# Side-chain replacements in a minibinder against a response regulatory domain

The surface covered by the binder was largely helical, with exposed leucine, methionine and isoleucine side chains bordered by acidic residues and a neighbouring loop. It belonged to a response regulatory domain-containing protein from Alphaproteobacteria, of which the sequence used may represent a single domain.

Target sequence: MKKPVVLVVEDDPLQMMIAGDLVEDALAPIFAQNADEAIVMLEGRDDIRIVLTDVDMPGSMDGLRLAAIVRNRWPPIQLVVVSGHMLLEHAELPERSRFFNKPYAPDKMIGALRSLVA

The starting design was a 66-residue minibinder that met this surface with three helices.

Starting sequence: PRMLRIVLKQIEDEDELEDFVERFDELIKALGAEENERYKEYVKAFNKLAKKRRKKVKKKGKGKNN

Modelled complex:
């Protein structure tokens, strides 16, 4: 059986590289550098099971805005939001979103991703 | 690490490689790699491959010895 597809949304190529290498044992990562690119991929594919988006950019609404759009337009897709901001409030996340604060244990992240697609 | 090998092989300039290494070290520190064994293993793999790559681009890009 093929690995479940996770769309990793990250504007930093180095963070994208690390995320891809960390999850590839369990999942099939595909990549978008911004919300617009992610939406194009979501519209063009029907096999994306998880959107994993980083919202660490100062003043950026792209990751949170993207999560809201995904929840509304593709309700079955699981949402995982990652942030290093200590002040990010859970009330800003869409329903049924998983949230990880940085730094996060890769094994816990991978385990959560596996359970979301089980 | 597959992506790590691919990215490092694309770097053929010594200055570009050192900038990449500096950015990697800064990012790993921000991710809190000191407390996680999987991140530590990834850093070890990076350092080994970067050292190997550094020797290769140094011989290719410069004529100076030392």
């Amino acid at each position: 059986m093929k690995k479940p597809v996770v769309l990793v949304v990250e504007d930093d190529p180095l963070q994208m590289m690390i995320a891809g290498d960390l999850v590839e044992d369990a999942l099939a990562p595909i990549f978008a550098q911004n919300a617009d690119e992610a939406i194009v991929m979501l519209e063009g594919r029907d096999d994306i099971r998880i959107v994993l988006t980083d919202v660490d950019m100062p003043g950026s609404m792209d990751g949170l805005r993207l999560a809201a759009i995904v929840r509304n337009r593709w309700p079955p897709i699981q949402l995982v939001v990652v942030s290093g901001h200590m002040l990010l409030e859970h009330a800003e996340l869409p329903e049924r979103s998983r949230f990880f604060n940085k730094p996060y244990a890769p094994d816990k992240m991978i385990g959560a991703l596996r359970s979301l697609v089980a | 690490p597959r992506m790590l090998r691919i990215v490092l092989k694309q770097i053929e300039d010594e200055d570009e490689l050192e900038d990449f290494v500096e950015r990697f070290d800064e990012l790993i520190k921000a991710l809190g790699a000191e407390e996680n064994e999987r991140y530590k293993e990834y850093v070890k793999a990076f350092n080994k491959l970067a050292k190997k790559r550094r020797k290769k681009v140094k011989k290719k890009g410069k004529g100076k010895n030392n």

Each variant was made from the best design so far and compared with it. All structures and binding effects described here were computed, and none was measured experimentally.

## Contacts across the three helices

The first variant carried R to I at position 23, in helix 2, where the arginine formed a salt bridge with target D12 and rested against target L14. Predicted binding was essentially unchanged, and the starting design was retained. The isoleucine only grazed target L14 and could not pair with the aspartate, which suggested that the salt bridge contributed little overall.

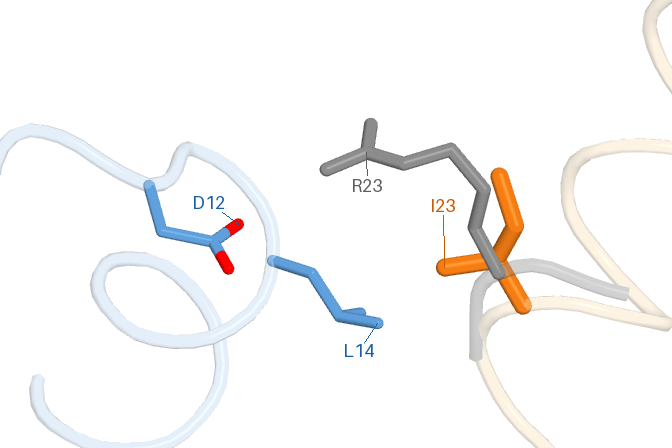
R to I at binder position 23, with the old side chain in gray, the new one in orange, and target D12 and L14 in blue. Throughout, dashed lines are the polar contacts of just the one model drawn; the text goes by what most predictions agree on, which may be fewer bonds.

The next variant combined F to H at position 24, I to L at position 28 and R to P at position 38. In helix 2, F24 lay against target M17 and I18, while I28 had no consistent partner. In helix 3, R38 contacted target L22 and formed a salt bridge with target D107. This variant was predicted to bind more weakly and was set aside. No reliable bound arrangement emerged. Proline may have disturbed helix 3, and histidine may have suited the nonpolar patch less well, but their effects could not be separated.

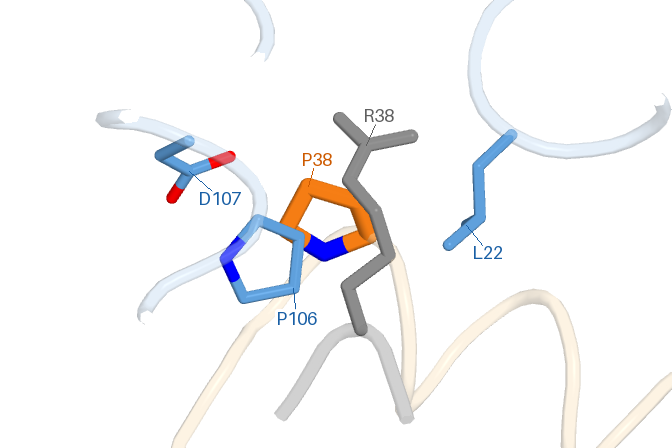
R to P at binder position 38, with target L22, P106 and D107.

V to W at position 7 and Y to N at position 42 were then tried alongside R to I at position 23. Binder V7, in helix 1, touched target M17, and binder Y42, in helix 3, touched target I18 and hydrogen-bonded to target D21. Much weaker binding was predicted, so the starting design stood. The variant could not be placed with confidence. Since the replacement at position 23 had been neutral alone, suspicion fell on crowding by tryptophan, loss of the tyrosine ring, or the combination.

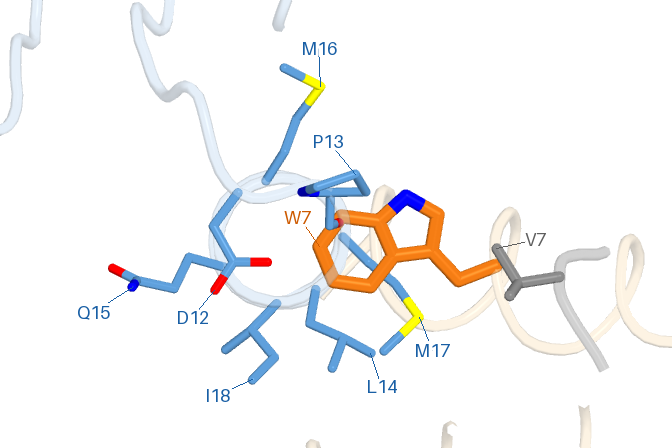
V to W at binder position 7, overlaid on the earlier design's pose beside target residues D12 through I18.

Another variant introduced L to M at position 31, in helix 2, where the leucine made only glancing contact with target I18 and P103. It was predicted to bind much more tightly and became the best design so far. The methionine settled against target I18. Its unbranched, flexible side chain probably adapted to this nonpolar surface more readily than the forked end of leucine.

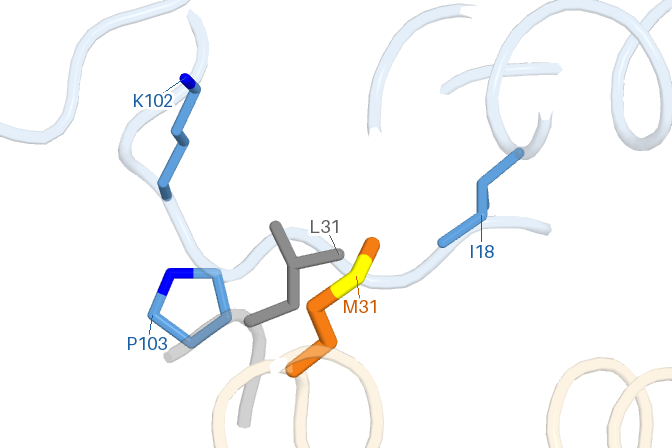
L to M at binder position 31, with target I18, K102 and P103.

## Around target I18 and D21

With binder M31 carried forward, M to N at position 3 was examined. This helix 1 methionine lay against target M17, D21 and F31, and its backbone hydrogen-bonded to that aspartate. The variant was predicted to bind more weakly and was not kept. Asparagine preserved those contacts and added a hydrogen bond to target D21. Elsewhere, binder R23 regained contacts with target D12 and L14, while binder M31 lost target I18. The added bond may not have repaid the cost of putting a polar amide against nonpolar neighbours.

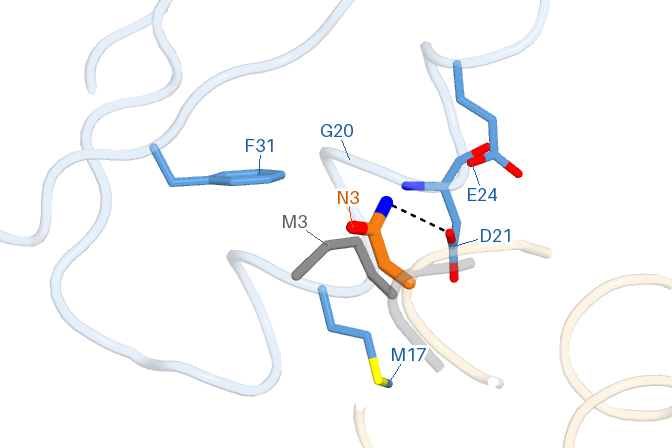
M to N at binder position 3, with target M17, G20, D21, E24 and F31.

The replacement I to M at position 28 altered a helix 2 residue that by now brushed target I18. It made no appreciable difference to predicted binding and was not adopted. The methionine likewise only skimmed target I18, and binder M31 lost its contact there, so the longer side chain apparently added no useful packing in this setting.

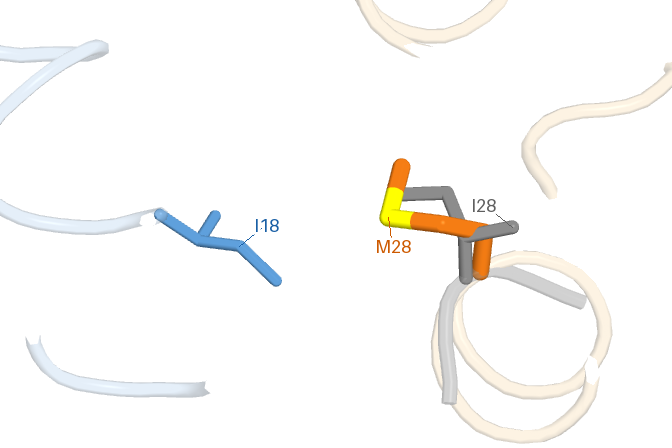
I to M at binder position 28, beside target I18.

F to S at position 24, N to Q at position 36 and Y to I at position 39 were made together. Binder F24 had covered target M17 and I18, the binder's loop residue N36 had touched target P106, and Y39 in helix 3 had met target L22 and P106. The prediction was for far weaker binding, and the variant was discarded. It yielded no dependable pose. Exchanging a large aromatic ring for a small polar serine was a plausible cause, although that replacement was never tested alone.

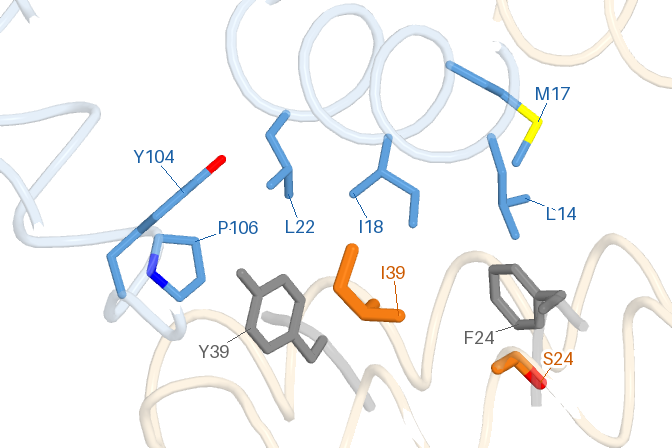
Y to I at binder position 39 and F to S at position 24, overlaid on the earlier design's pose near target M17, I18, L22 and P106.

At the start of helix 1, R to H at position 2 changed a residue whose backbone hydrogen-bonded to target D21. The resulting design was predicted to bind more weakly, and arginine stayed. Histidine made only marginal contact with target D21 and E24, the backbone bond disappeared, and binder Y42 lost target M17. Arginine's positive charge may have complemented this acidic edge better than a mostly neutral histidine.

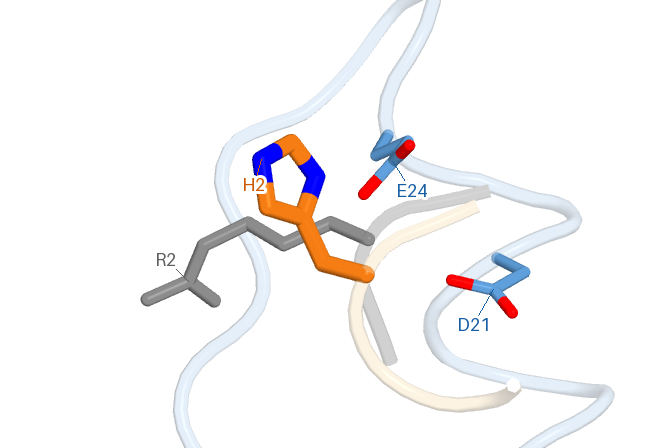
R to H at binder position 2, with target D21 and E24.

## Helix 2 near target L14

The following variant carried L to Y at position 27, where the leucine rested on target L14, Q15 and I18. Predicted binding stayed about level, leaving the best design so far in place. Tyrosine reached the same residues, binder R23 re-engaged target D12 and L14, and binder M31 shifted from target I18 to P103. The site seemed to have room for a ring without rewarding it.

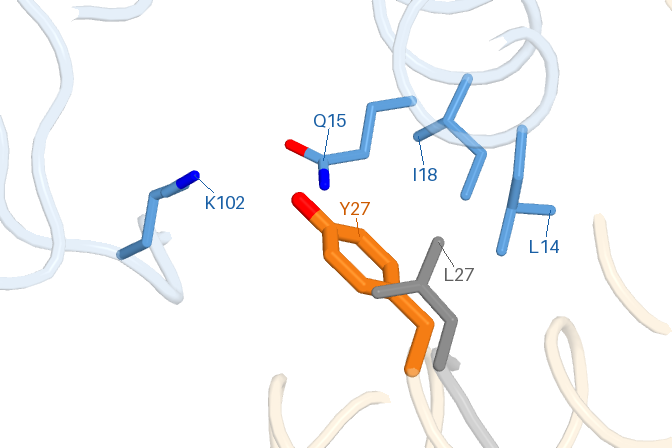
L to Y at binder position 27, with target L14, Q15, I18 and K102.

The same leucine was changed again, as L to K at position 27, together with L to A at position 4 and A to S at position 30. Binder L4 had contacted target M17 and bonded through its backbone to target D21, whereas binder A30 scarcely reached target P103. The variant was predicted to bind about as tightly and was not carried forward. Alanine kept the backbone bond but lost target M17, lysine touched target L14 and paired with target D12, and serine remained peripheral. Binder I28 and F46 gained contacts with target I18 and M17, respectively, while binder Y42 lost target M17. These gains and losses may have cancelled.

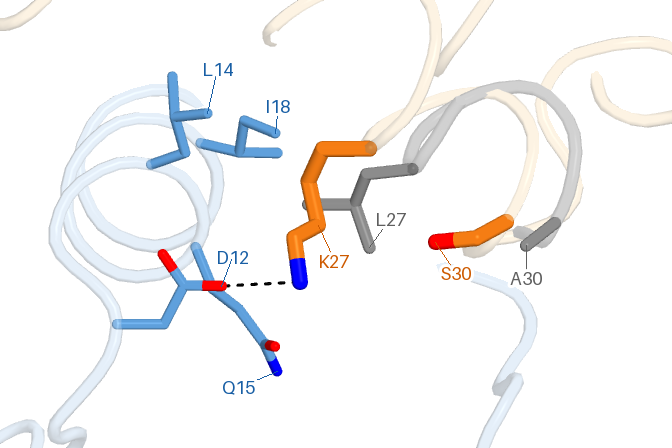
L to K at binder position 27 and A to S at position 30, with target D12, L14, Q15 and I18.

## From target M17 to P106

One variant joined P to Y at position 1, M to I at position 31 and Y to I at position 42. The binder's terminal P1 had touched target D21, and its M31 had touched target I18. Its Y42 had spanned target M17, I18 and D21, hydrogen-bonding to the last. Binding was predicted to be much weaker, and none of the replacements was kept. Without a trustworthy pose, contacts could not explain the result. Loss of the previously favorable methionine was one candidate, though either accompanying change could have contributed.

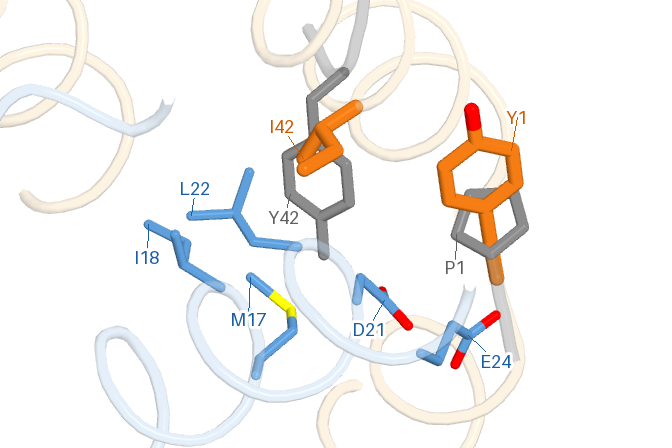
Y to I at binder position 42 and P to Y at position 1, with target M17, I18, D21, L22 and E24.

Another joined L to M at position 4, I to M at position 28 and Y to L at position 39. Beforehand, binder L4 contacted target M17 and D21, binder I28 grazed target I18, and binder Y39 lay against target L22 and P106. This combination was predicted to bind far more tightly and became the best design so far. Binder M4 kept the leucine's contacts, M28 now rested against target I18, and binder L39 retained only target P106. In addition, binder M31 reached target Y104, and binder R23 recovered target D12 and L14. A better collective fit of nonpolar side chains seemed likely. No single replacement could be credited, and the one at position 28 had been neutral alone.

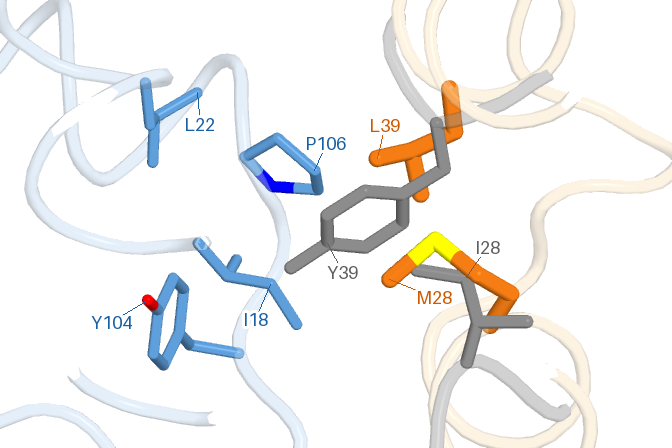
Y to L at binder position 39 and I to M at position 28, with target I18, L22, Y104 and P106.

On this background, F to W at position 24 enlarged a ring that now lay on target L14 and M17. The prediction hardly moved, and phenylalanine was retained. Tryptophan touched the same pair, while binder Y42 lost target M17. Either aromatic side chain appeared sufficient to cover the patch.

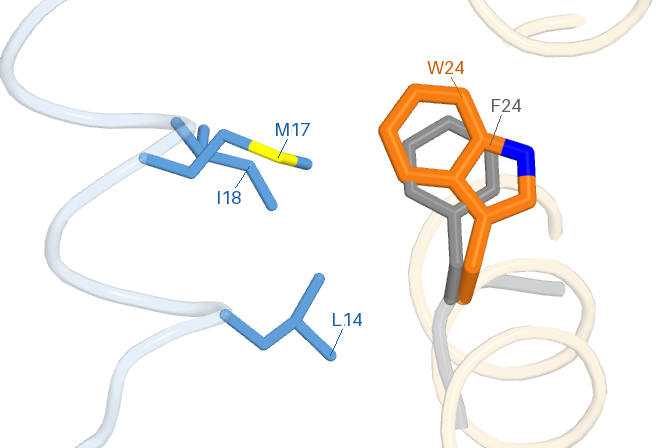
F to W at binder position 24, with target L14, M17 and I18.

In helix 3, L to I at position 39 changed the branching of a side chain that contacted target P106. The two designs were predicted to bind similarly, so leucine remained. Isoleucine kept that contact, and binder M31 also reached target P106. Both isomers presumably offered an adequate nonpolar surface to the proline ring.

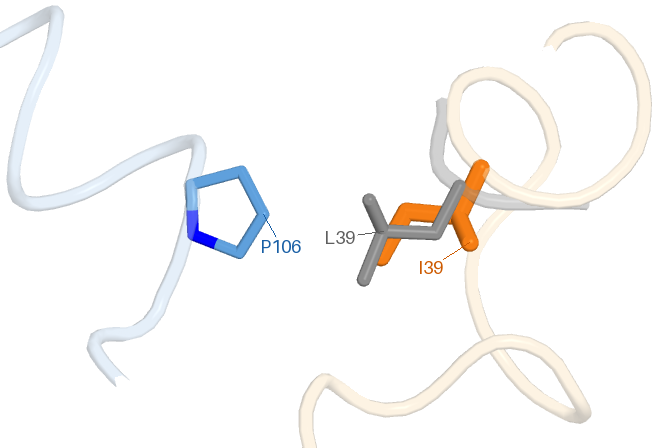
L to I at binder position 39, beside target P106.

One turn along the helix, Y to T at position 42 shortened the residue that spanned target M17, I18 and D21. Predicted binding was comparable, and tyrosine was kept. Threonine gave up the ring's packing but still hydrogen-bonded to target D21. The binder's first three residues lost some contacts, including the backbone bond from R2. Meanwhile, binder M4 gained target D21, binder F24 gained target I18, and binder R38 formed a salt bridge with target D25. The ring thus seemed dispensable here, perhaps because a hydroxyl remained and other contacts compensated.

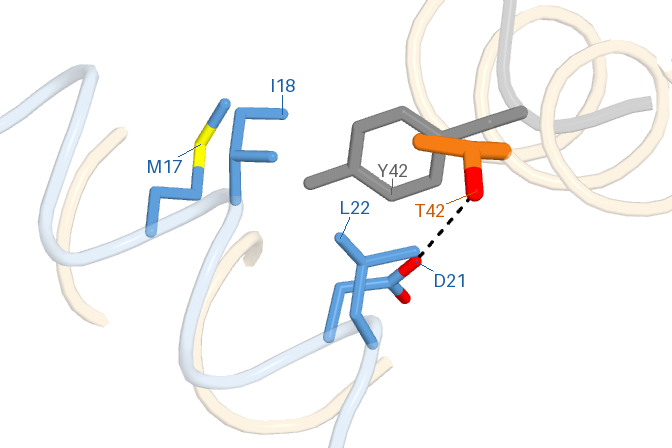
Y to T at binder position 42, with target M17, I18, D21 and L22.

The binder leucine facing target P106 was also subjected to L to P at position 39. This variant was predicted to bind much more weakly and was rejected. No bound position could be assigned reliably. Proline lacks the backbone amide hydrogen used in helical bonding, so it probably distorted helix 3 where tyrosine, leucine and isoleucine had been accommodated.

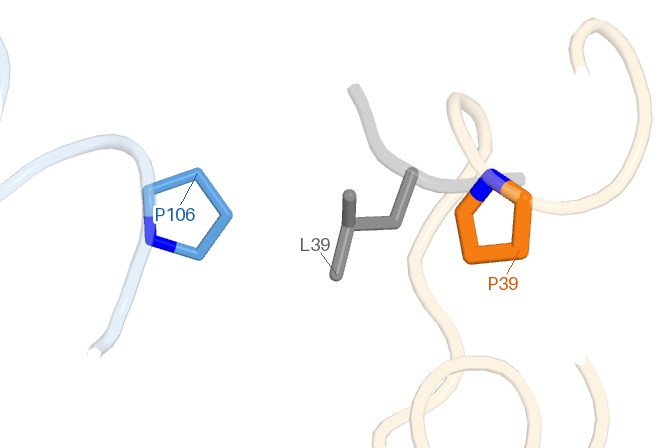
L to P at binder position 39, beside target P106.

## The interface as a whole

The best design overall carried L to M at position 4, I to M at position 28, L to M at position 31 and Y to L at position 39. It was predicted to bind far more tightly than the starting design, and its interface was modelled with confidence.

Final sequence: PRMMRIVLKQIEDEDELEDFVERFDELMKAMGAEENERLKEYVKAFNKLAKKRRKKVKKKGKGKNN

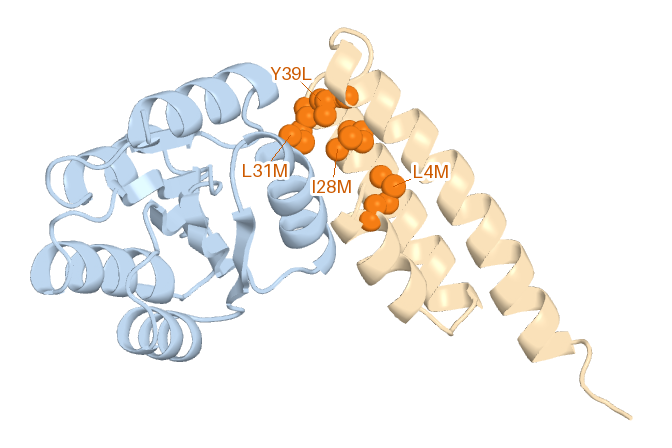
The whole final complex, with the target in pale blue, the binder in pale orange, and side chains that differ from the start as orange spheres.

The predictions favored nonpolar coverage of target L14, M17 and I18, supplied by binder M3, M4, V7, F20, F24, L27, M28, M31, Y42 and F46. Methionine had the clearest individual support at binder position 31 and was preferred to asparagine at position 3. Methionines at positions 4 and 28 were favored as a set with leucine at position 39, where isoleucine served about equally against target P106. Binder position 24 accepted phenylalanine or tryptophan, and positions 23 and 27 tolerated changes in chemistry.

Around this core, the favored designs met target D21 with the backbone at the start of helix 1 and a hydroxyl-bearing side chain at position 42. They also kept arginine at position 2, near the acidic edge, and at position 38, opposite target D107. The predictions argued against proline in helix 3, histidine at position 2 and asparagine at position 3, and, less certainly because other replacements accompanied them, against polar side chains at position 24.